A nanobody against the chaperone TorD

The nanobody covers a mostly helical surface near the N-terminus of TorD, a chaperone protein from Pasteurellaceae, where hydrophobic side chains lie among glutamates.

Target sequence: MINLTGEERVFLYTWFNNLLGNELSETQLQQYNSGMFQPLFELFKQLGFSNQIHALETALTELKDQPLNYLELAADYAQLFLLDSTSSALPYASAYLEQQQLQDNLQAMDKYLKQYHLAINKQKNEPSDHLCVYLEVLIKLIEQKSLAKQQQFIQQQLLSWLPEFIEKALKIKVKSQFYPQLLQLFFAFIQHDLADKN

Starting nanobody: QVQLQESGGGLVQAGGSLRLSCAASRSISTAIDMNWYRQPPGMQRELVATIKRDGSTDYADSVKGRFTISRDRARNTVYLQMNSLKPEDTGVYYCNANYLNREENTVADYWGQGTQVTVSS

Structure prediction before any mutation:
């Protein structure tokens, strides 16, 4: 097995953050169809995710010849993440944590956001418990090279709710397997990343 | 901004051997893969050998058993040992590497300038 550098881990978490934080644009879908990311998929295969990558590649192939395929993906994204809590898997810790667990998690996040000067978009009234904010904090922890804090953060702040989020998302019916397979790859990667650090 | 520089090409008799080297300016330990390509006269560039980050290798059918790709991570160098050379092995040999490039947020590939290998009958 291969080991990733901190810079490579930042790249991969940034890649997941970008794909999960917004629907895939037409231009981005064309980049995947052109093979631009084939070396990244090869890296994931060498990390041990061949099955997950094959499933993702299959989903991309099925989309390639569909007219307006990016609009189908945008609809899938909205169905998965943007509706209400009964129709979507909302990507917020507060949708899955309650009472003291939630308060402890939010307090930890507020502390990290202040420490790293990470601004929440106050004009959008975006809460600090969105998945993408957790990934931004993790990226900062990786850049600070604090391995023990990275492992603690993943275990305590992210994995405390992420499995429920993923499980709920995978039960929602969408037309393409792209986002379901992306979510499965993301979860497998986080588990792998945590295990490698002991 | 990775520089790759090939060396070791030249003229050799059929049945002979050559060892190509590719020196990299960035650590080869972080390359996704390192590759040798060749371009025979008047033909398209073709993949010859791959060494992946995990150390596994792969070869074109036309060179299996005759060519060996290897690396020296301490010297940041990838090698192609070419044995039992044939006239059809003639061409320009290129080193290629793929990396994650965090600064540009891209998957980037880099190519050397190439080194000529000529196998005479």
């Amino acid at each position: 097995m291969i080991n990733l550098t901190g810079e490579e881990r930042v790249f991969l978490y940034t890649w997941f953050n970008n794909l999960l934080g917004n629907e895939l644009s037409e231009t981005q879908l064309q980049q995947y169809n052109s093979g631009m990311f084939q070396p990244l998929f090869e890296l994931f295969k060498q990390l041990g995710f061949s099955n997950q990558i094959h499933a993702l590649e299959t989903a991309l192939t099925e989309l390639k010849d569909q007219p307006l395929n990016y609009l189908e993906l945008a609809a899938d994204y909205a169905q998965l993440f943007l509706l209400d809590s009964t129709s979507s898997a909302l990507p917020y810790a507060s949708a899955y944590l309650e009472q003291q667990q939630l308060q402890d998690n939010l307090q930890a996040m507020d502390k990290y956001l202040k420490q790293y000067h990470l601004a929440i978009n106050k004009q959008k009234n975006e809460p600090s418990d969105h998945l993408c904010v957790y990934l931004e904090v993790l990226i900062k922890l990786i850049e600070q090279k604090s391995l023990a804090k990275q492992q603690q953060f993943i275990q305590q702040q992210l994995l405390s709710w992420l499995p429920e989020f993923i499980e709920k998302a995978l039960k929602i019916k969408v037309k393409s397997q792209f986002y379901p397979q992306l979510l499965q790859l993301f979860f497998a990667f986080i588990q792998h990343d945590l295990a490698d650090k002991n | 901004q990775v520089q790759l520089q090939e060396s070791g090409g030249g003229l050799v008799q059929a049945g002979g051997s050559l060892r190509l080297s590719c020196a990299a300016s960035r650590s080869i330990s972080t390359a996704i893969d390192m590759n040798w390509y060749r371009q025979p006269p008047g033909m398209q560039r073709e993949l010859v050998a791959t060494i992946k980050r995990d150390g596994s290798t792969d070869y074109a059918d036309s060179v299996k058993g005759r060519f060996t790709i290897s690396r020296d991570r301490a010297r940041n160098t990838v090698y192609l040992q070419m044995n039992s050379l044939k006239p059809e092995d003639t061409g320009v040999y290129y080193c290629n590497a793929n990396y994650l490039n965090r600064e540009e947020n891209t998957v980037a590939d880099y190519w050397g300038q190439g080194t000529q290998v000529t196998v005479s009958s």

Numbering runs sequentially along each chain, not by an antibody scheme. All structures and binding outcomes here are computed, not measured. Every substitution is in the nanobody, and each mutant is built on and compared with the reference, the best design so far.

The first mutant is Arg53Phe, in CDR2. The arginine lies against the target's Ile2, forms a salt bridge with Glu8 and makes hydrogen bonds with Asn3 and Gln46. The mutant is predicted to bind worse. Phenylalanine touches TorD's Ile2, Leu4, Glu8 and Leu43 but makes none of those polar bonds, and the extra hydrophobic contact probably cannot pay for them.

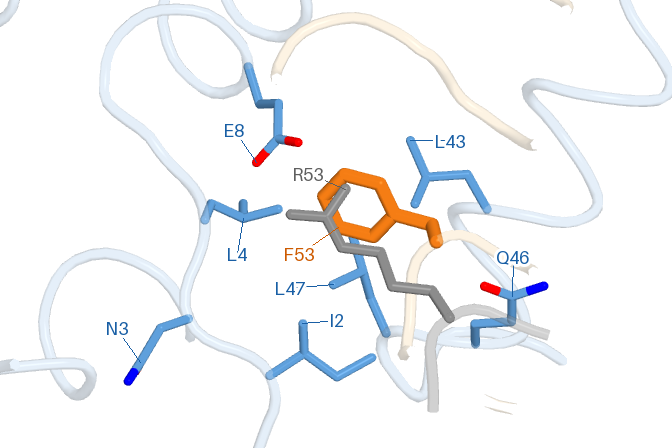
Arg53Phe near the target's Ile2, Glu8 and Leu43, with the old side chain gray, the new one orange and target residues blue. Only one of the repeated predictions is pictured each time, with dashes for its possible hydrogen bonds; the description keeps to bonds found in a majority of the models.

Arg102Lys changes a CDR3 residue that rests on the target's Val10 and pairs with Glu143. Predicted binding is about the same, and the reference stays. Lysine touches TorD's Glu7 and Val10 without the salt bridge, which suggests that the bridge adds little.

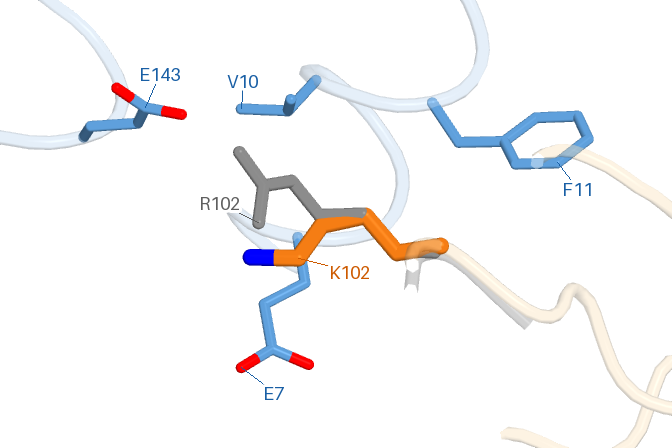
Arg102Lys with the target's Glu7, Val10 and Glu143.

Asn98Asp + Asn105Val + Thr106Gly alters CDR3. Asn98 sits against the target's Pro39, Asn105 grazes Phe11, Thr14 and Asn18, and Thr106 just reaches Phe11. The modelled interface deteriorates sharply, leaving no reliable placement of the nanobody. A charge beside proline or a more flexible loop could be responsible, but the effects cannot be separated.

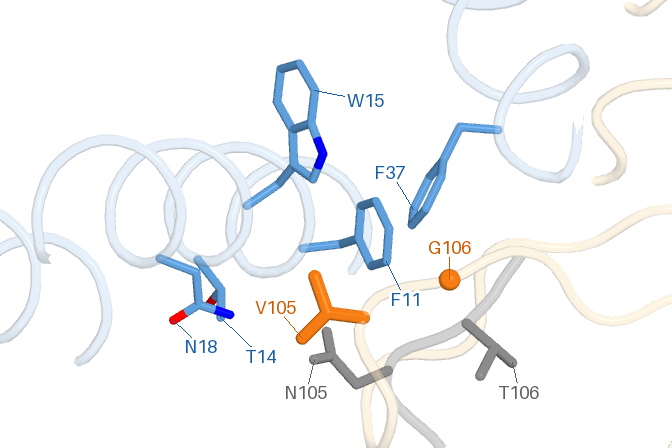
Asn105Val and Thr106Gly near the target's Phe11, Thr14 and Asn18.

In Asp54Leu + Leu100Val + Arg102His, the original Asp54 contacts the target's Gln46, Leu100 lies against Glu8, Phe11 and Leu43, and Arg102 reaches Val10 and Glu143. Predicted binding is far worse, with no trustworthy arrangement of the complex. The shorter valine may leave a hydrophobic gap, though this mutant cannot single it out.

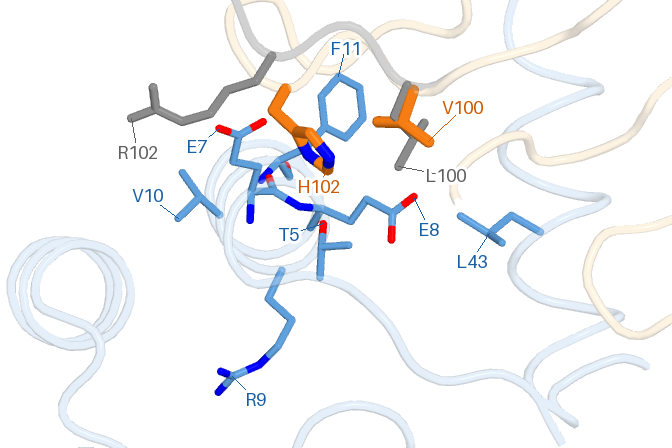
Arg102His and Leu100Val, laid onto the earlier design's pose, near the target's Glu7, Glu8 and Phe11.

Arg102His alone again replaces the arginine that meets the target's Val10 and Glu143. The modelled interaction gets stronger, and this mutant becomes the reference. Histidine settles against TorD's Glu7 and Glu8, while the nanobody's Asn105 now contacts Thr14 and hydrogen-bonds to the backbone of Phe11 and Trp15. A compact ring seems to let CDR3 sit closer along the helix. The preceding loss therefore probably involves its other substitutions.

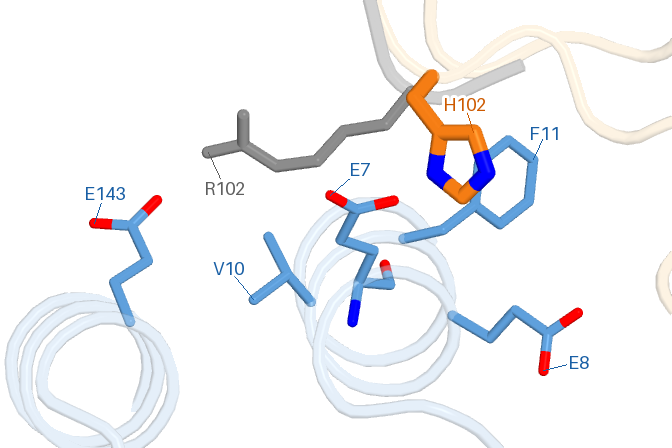
Arg102His with the target's Glu7, Glu8, Val10 and Glu143.

Thr106Met lengthens a residue that only brushes the target's Phe11 and Phe37. The modelled interface deteriorates. Methionine hardly reaches Phe11, and elsewhere His102 leaves TorD's Glu8 and Asn105 loses its hold on Phe11. The longer side chain may unsettle the loop without finding a pocket.

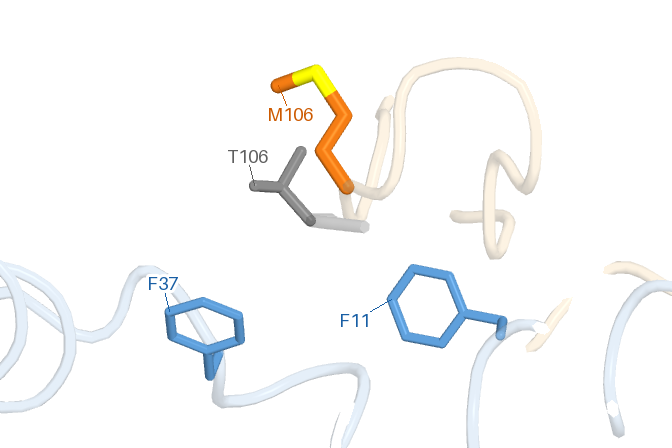
Thr106Met beside the target's Phe11 and Phe37.

Asn101Ala trims a CDR3 residue that has only marginal contact with the target's Phe11. This mutant is predicted to bind worse. Alanine is equally peripheral, but the nanobody's Asn105 loses contacts with TorD's Phe11 and Thr14. Asn101 may help shape the loop that presents Asn105 in this reference.

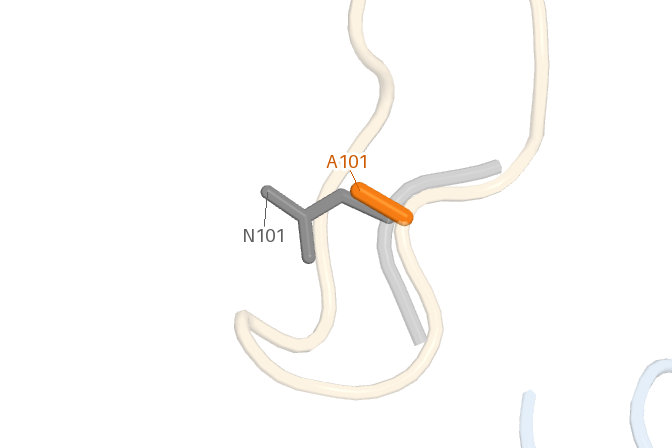
Asn101Ala, with no target residue close enough to be drawn.

Asp33Leu + Asp54Val + His102Tyr spans the CDRs. Asp33, in CDR1, skims the target's Glu42, Asp54 contacts Gln46 and bonds to it through the backbone, and His102 lies on Glu7 and Glu8. The modelled interface improves, and all three substitutions are carried forward. Leu33 packs against TorD's Glu42, Val54 adds Ile2 while keeping Gln46, and Tyr102 adds Phe11, although Asn105 loses contacts with Phe11 and Thr14. Trading acidic groups for hydrophobic ones near an acidic surface plausibly helps, as may the larger ring, but none can be credited alone.

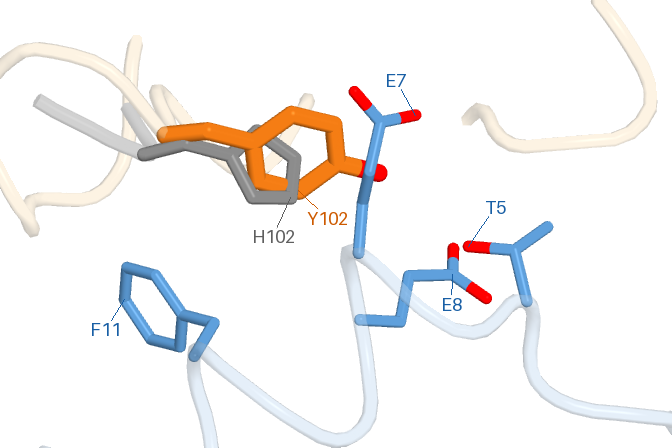
His102Tyr with the target's Glu7, Glu8 and Phe11.

Asn101Ala is made again on this reference, where the asparagine still only grazes the target's Phe11. The modelled interaction is essentially unchanged, and Asn101 stays. Alanine makes the same faint contact. The Asn105 contacts that it disturbed before are already absent, which may explain the different result.

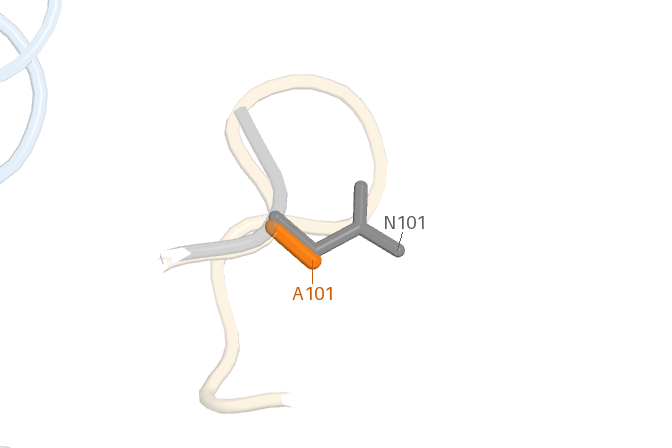
Asn101Ala, with no target residue near enough to show.

Arg53Tyr + Asn98Asp + Tyr102Arg replaces the salt-bridge partner of the target's Glu8, a contact with Pro39, and the ring lying on Glu7, Glu8 and Phe11. The mutant is predicted to bind much worse. The nanobody shifts, and its Ile32 loses TorD's Glu42, Leu43 and Gln46. Tyr53 hydrogen-bonds to the target's Glu8, Asp98 stays on Pro39 and Arg102 pairs with Glu143. These contacts apparently cannot replace the lost ones, though the blame cannot be divided.

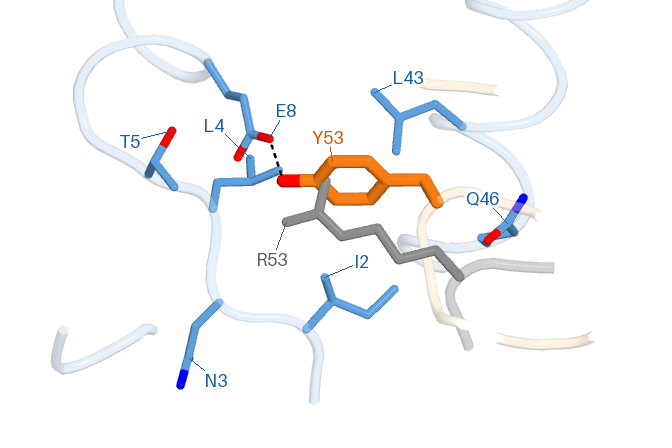
Arg53Tyr near the target's Ile2, Glu8 and Leu43.

In Lys52Asp + Val54Thr + Val107Ala, the original Lys52 of CDR2 forms a salt bridge with the target's Glu42, Val54 touches Ile2 and Gln46, and Val107 of CDR3 covers Pro39 and Leu40. The modelled interaction gets weaker. Asp52 puts a negative charge beside TorD's Glu42, Thr54 loses Ile2 and the hydrogen bond to Gln46, and Ala107 no longer reaches Leu40. Repulsion and thinner packing may both contribute.

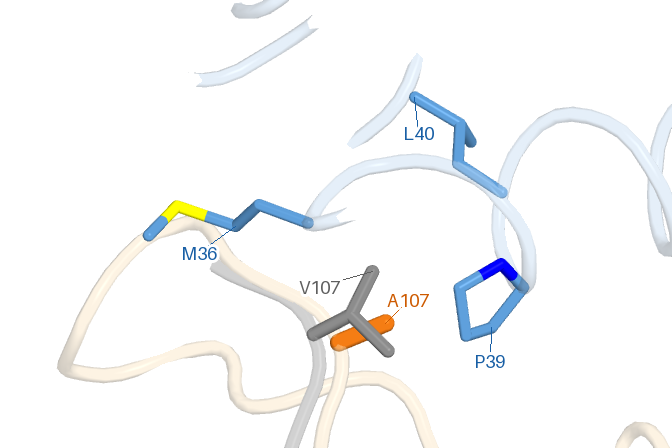
Val107Ala with the target's Met36, Pro39 and Leu40.

Ile32Leu reshapes a CDR1 side chain that touches the target's Pro39, Glu42 and Leu43, with a backbone hydrogen bond to Gln46. It is predicted to bind better and becomes the reference. Leucine keeps only Pro39 and Leu43, but Leu33 gains TorD's Pro39 and Asn105 recovers its contact and hydrogen bond with Phe11. Arg53, Leu100 and Tyr102 each give up a contact, so the cause is not clear-cut. The different branching may let the loops seat more comfortably.

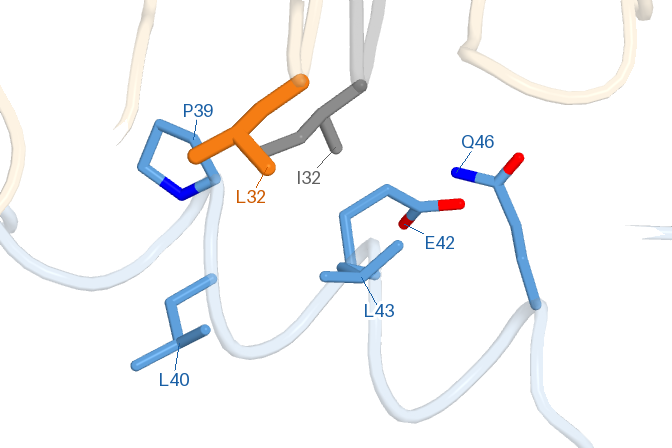
Ile32Leu with the target's Pro39, Glu42, Leu43 and Gln46.

Tyr102Glu replaces the ring resting on the target's Glu7 and Phe11. The modelled interface deteriorates. Glutamate scarcely touches Phe11 and no longer packs against Glu7. The likely costs are lost aromatic packing and a negative charge near an acidic stretch of helix.

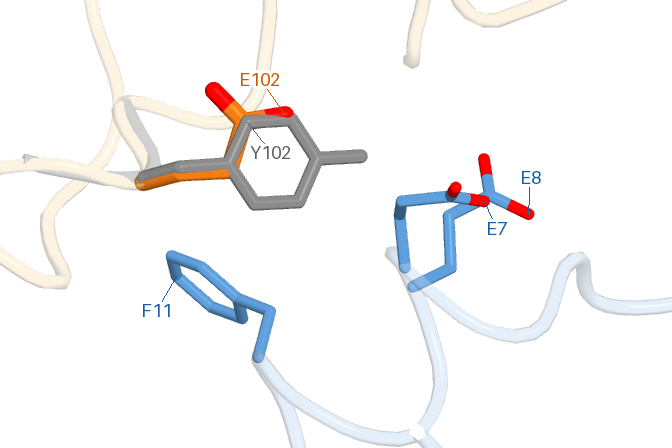
Tyr102Glu near the target's Glu7, Glu8 and Phe11.

Val54Leu enlarges the residue that contacts the target's Ile2 and Gln46. Predicted binding is level with the reference, so valine stays. Leucine keeps the packing and backbone hydrogen bond with Gln46 but loses Ile2, while the nanobody's Arg53 trades TorD's Ile2 for Leu43. This tolerance, though seen on a later reference, points toward Leu100Val in the earlier mutant that carried both.

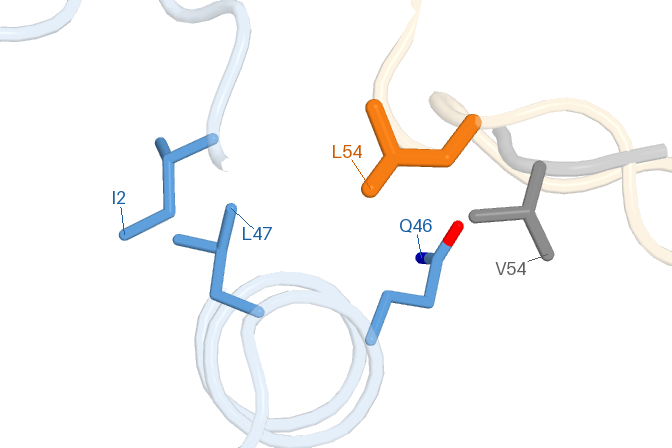
Val54Leu with the target's Ile2, Gln46 and Leu47.

Leu32Met + Lys52Leu + Leu100Ile changes the residues that meet the target's Pro39 and Leu43, its Glu42 and Gln46, and its Glu8 and Phe11, respectively. The modelled interaction gets much weaker, and no dependable binding position emerges. Leucine cannot form the salt bridge of Lys52, and the other changes may spoil close packing, but their shares are unknown.

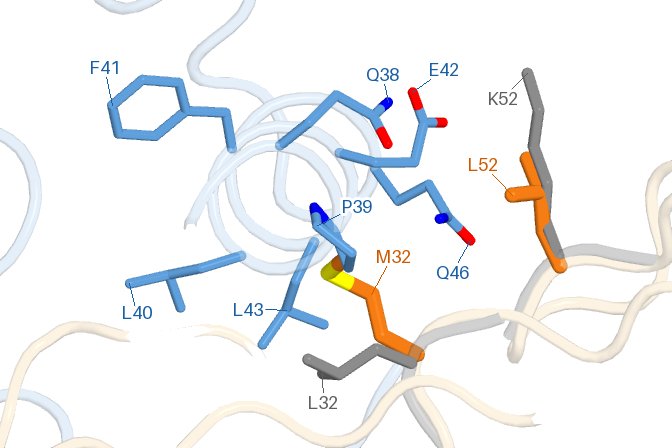
Lys52Leu and Leu32Met, laid onto the earlier design's pose, near the target's Pro39, Glu42, Leu43 and Gln46.

Leu32Phe + Asn98Asp + Val107Ser alters residues that all touch the target's Pro39, with Leu32 also on Leu43 and Val107 on Met36 and Phe37. Predicted binding is far worse, and the nanobody's placement is uncertain. Extra bulk, a charge and a small polar group may together be a poor match for this hydrophobic patch.

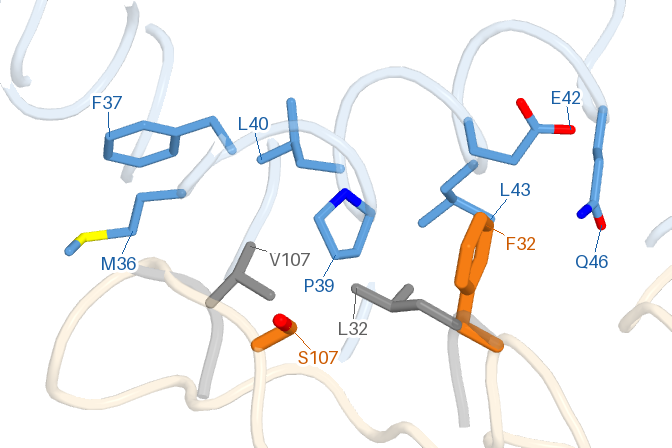
Val107Ser and Leu32Phe near the target's Met36, Phe37, Pro39 and Leu43.

Arg53Glu reverses the charge of the residue that pairs with the target's Glu8 and also contacts Ile2 and Gln46. The modelled interface deteriorates markedly. Glutamate keeps the Ile2 contact and the backbone hydrogen bond to Gln46, but now places a like charge beside Glu8. With the other contacts intact, the switch from attraction to repulsion is the likely cause.

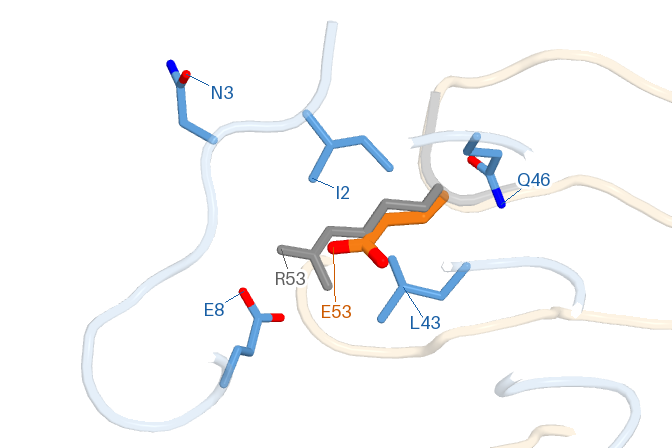
Arg53Glu with the target's Ile2, Glu8 and Gln46.

The best design overall differs from the start by Ile32Leu + Asp33Leu + Asp54Val + Arg102Tyr. It is predicted to bind far better than the starting nanobody, and its interface is modelled with confidence.

Final nanobody: QVQLQESGGGLVQAGGSLRLSCAASRSISTALLMNWYRQPPGMQRELVATIKRVGSTDYADSVKGRFTISRDRARNTVYLQMNSLKPEDTGVYYCNANYLNYEENTVADYWGQGTQVTVSS

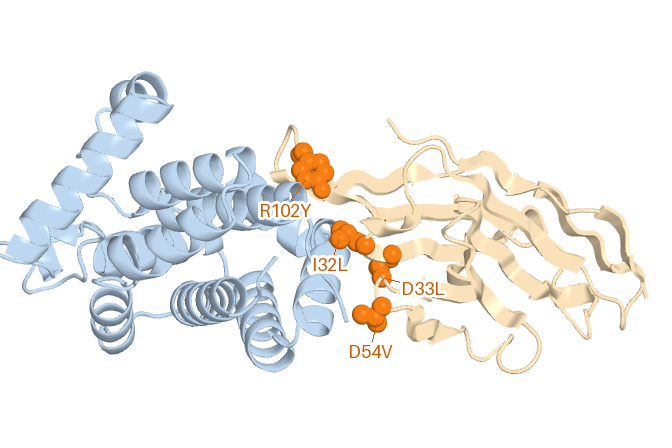
The whole final complex, with the target pale blue, the nanobody pale orange and side chains that differ from the start as orange spheres.

On this surface, the predictions favor positive charges facing the target's Glu8 and Glu42, with hydrophobic packing around them. Arg53, opposite Glu8, has the clearest support, since both an aromatic and an acidic replacement lower predicted binding on their own. Lys52, opposite Glu42, also looks worth keeping, though it is changed only in combination. A salt bridge from position 102 to TorD's Glu143 seems dispensable. That position favors a ring, histidine or tyrosine, near the target's Glu7 and Phe11.

The modelled packing favors leucine over isoleucine at 32, against the target's Pro39 and Leu43, and accepts valine or leucine at 54, by Gln46. With less direct evidence, it favors Leu33 over TorD's Pro39 and Glu42, Leu100 against Phe11, and Val107 on Met36, Phe37 and Pro39. The nanobody's Asn105 supplies hydrogen bonds to the target's Phe11, Trp15 and Asn18, and Thr106 rests on Met36 and Phe37.

The predictions disfavor acidic side chains at 53 and 102, and probably at 52, as well as methionine at 106. Aspartate at 98 and β-branched residues at 100 also deserve caution, since every mutant carrying them is predicted to bind far worse, although neither change is tested alone.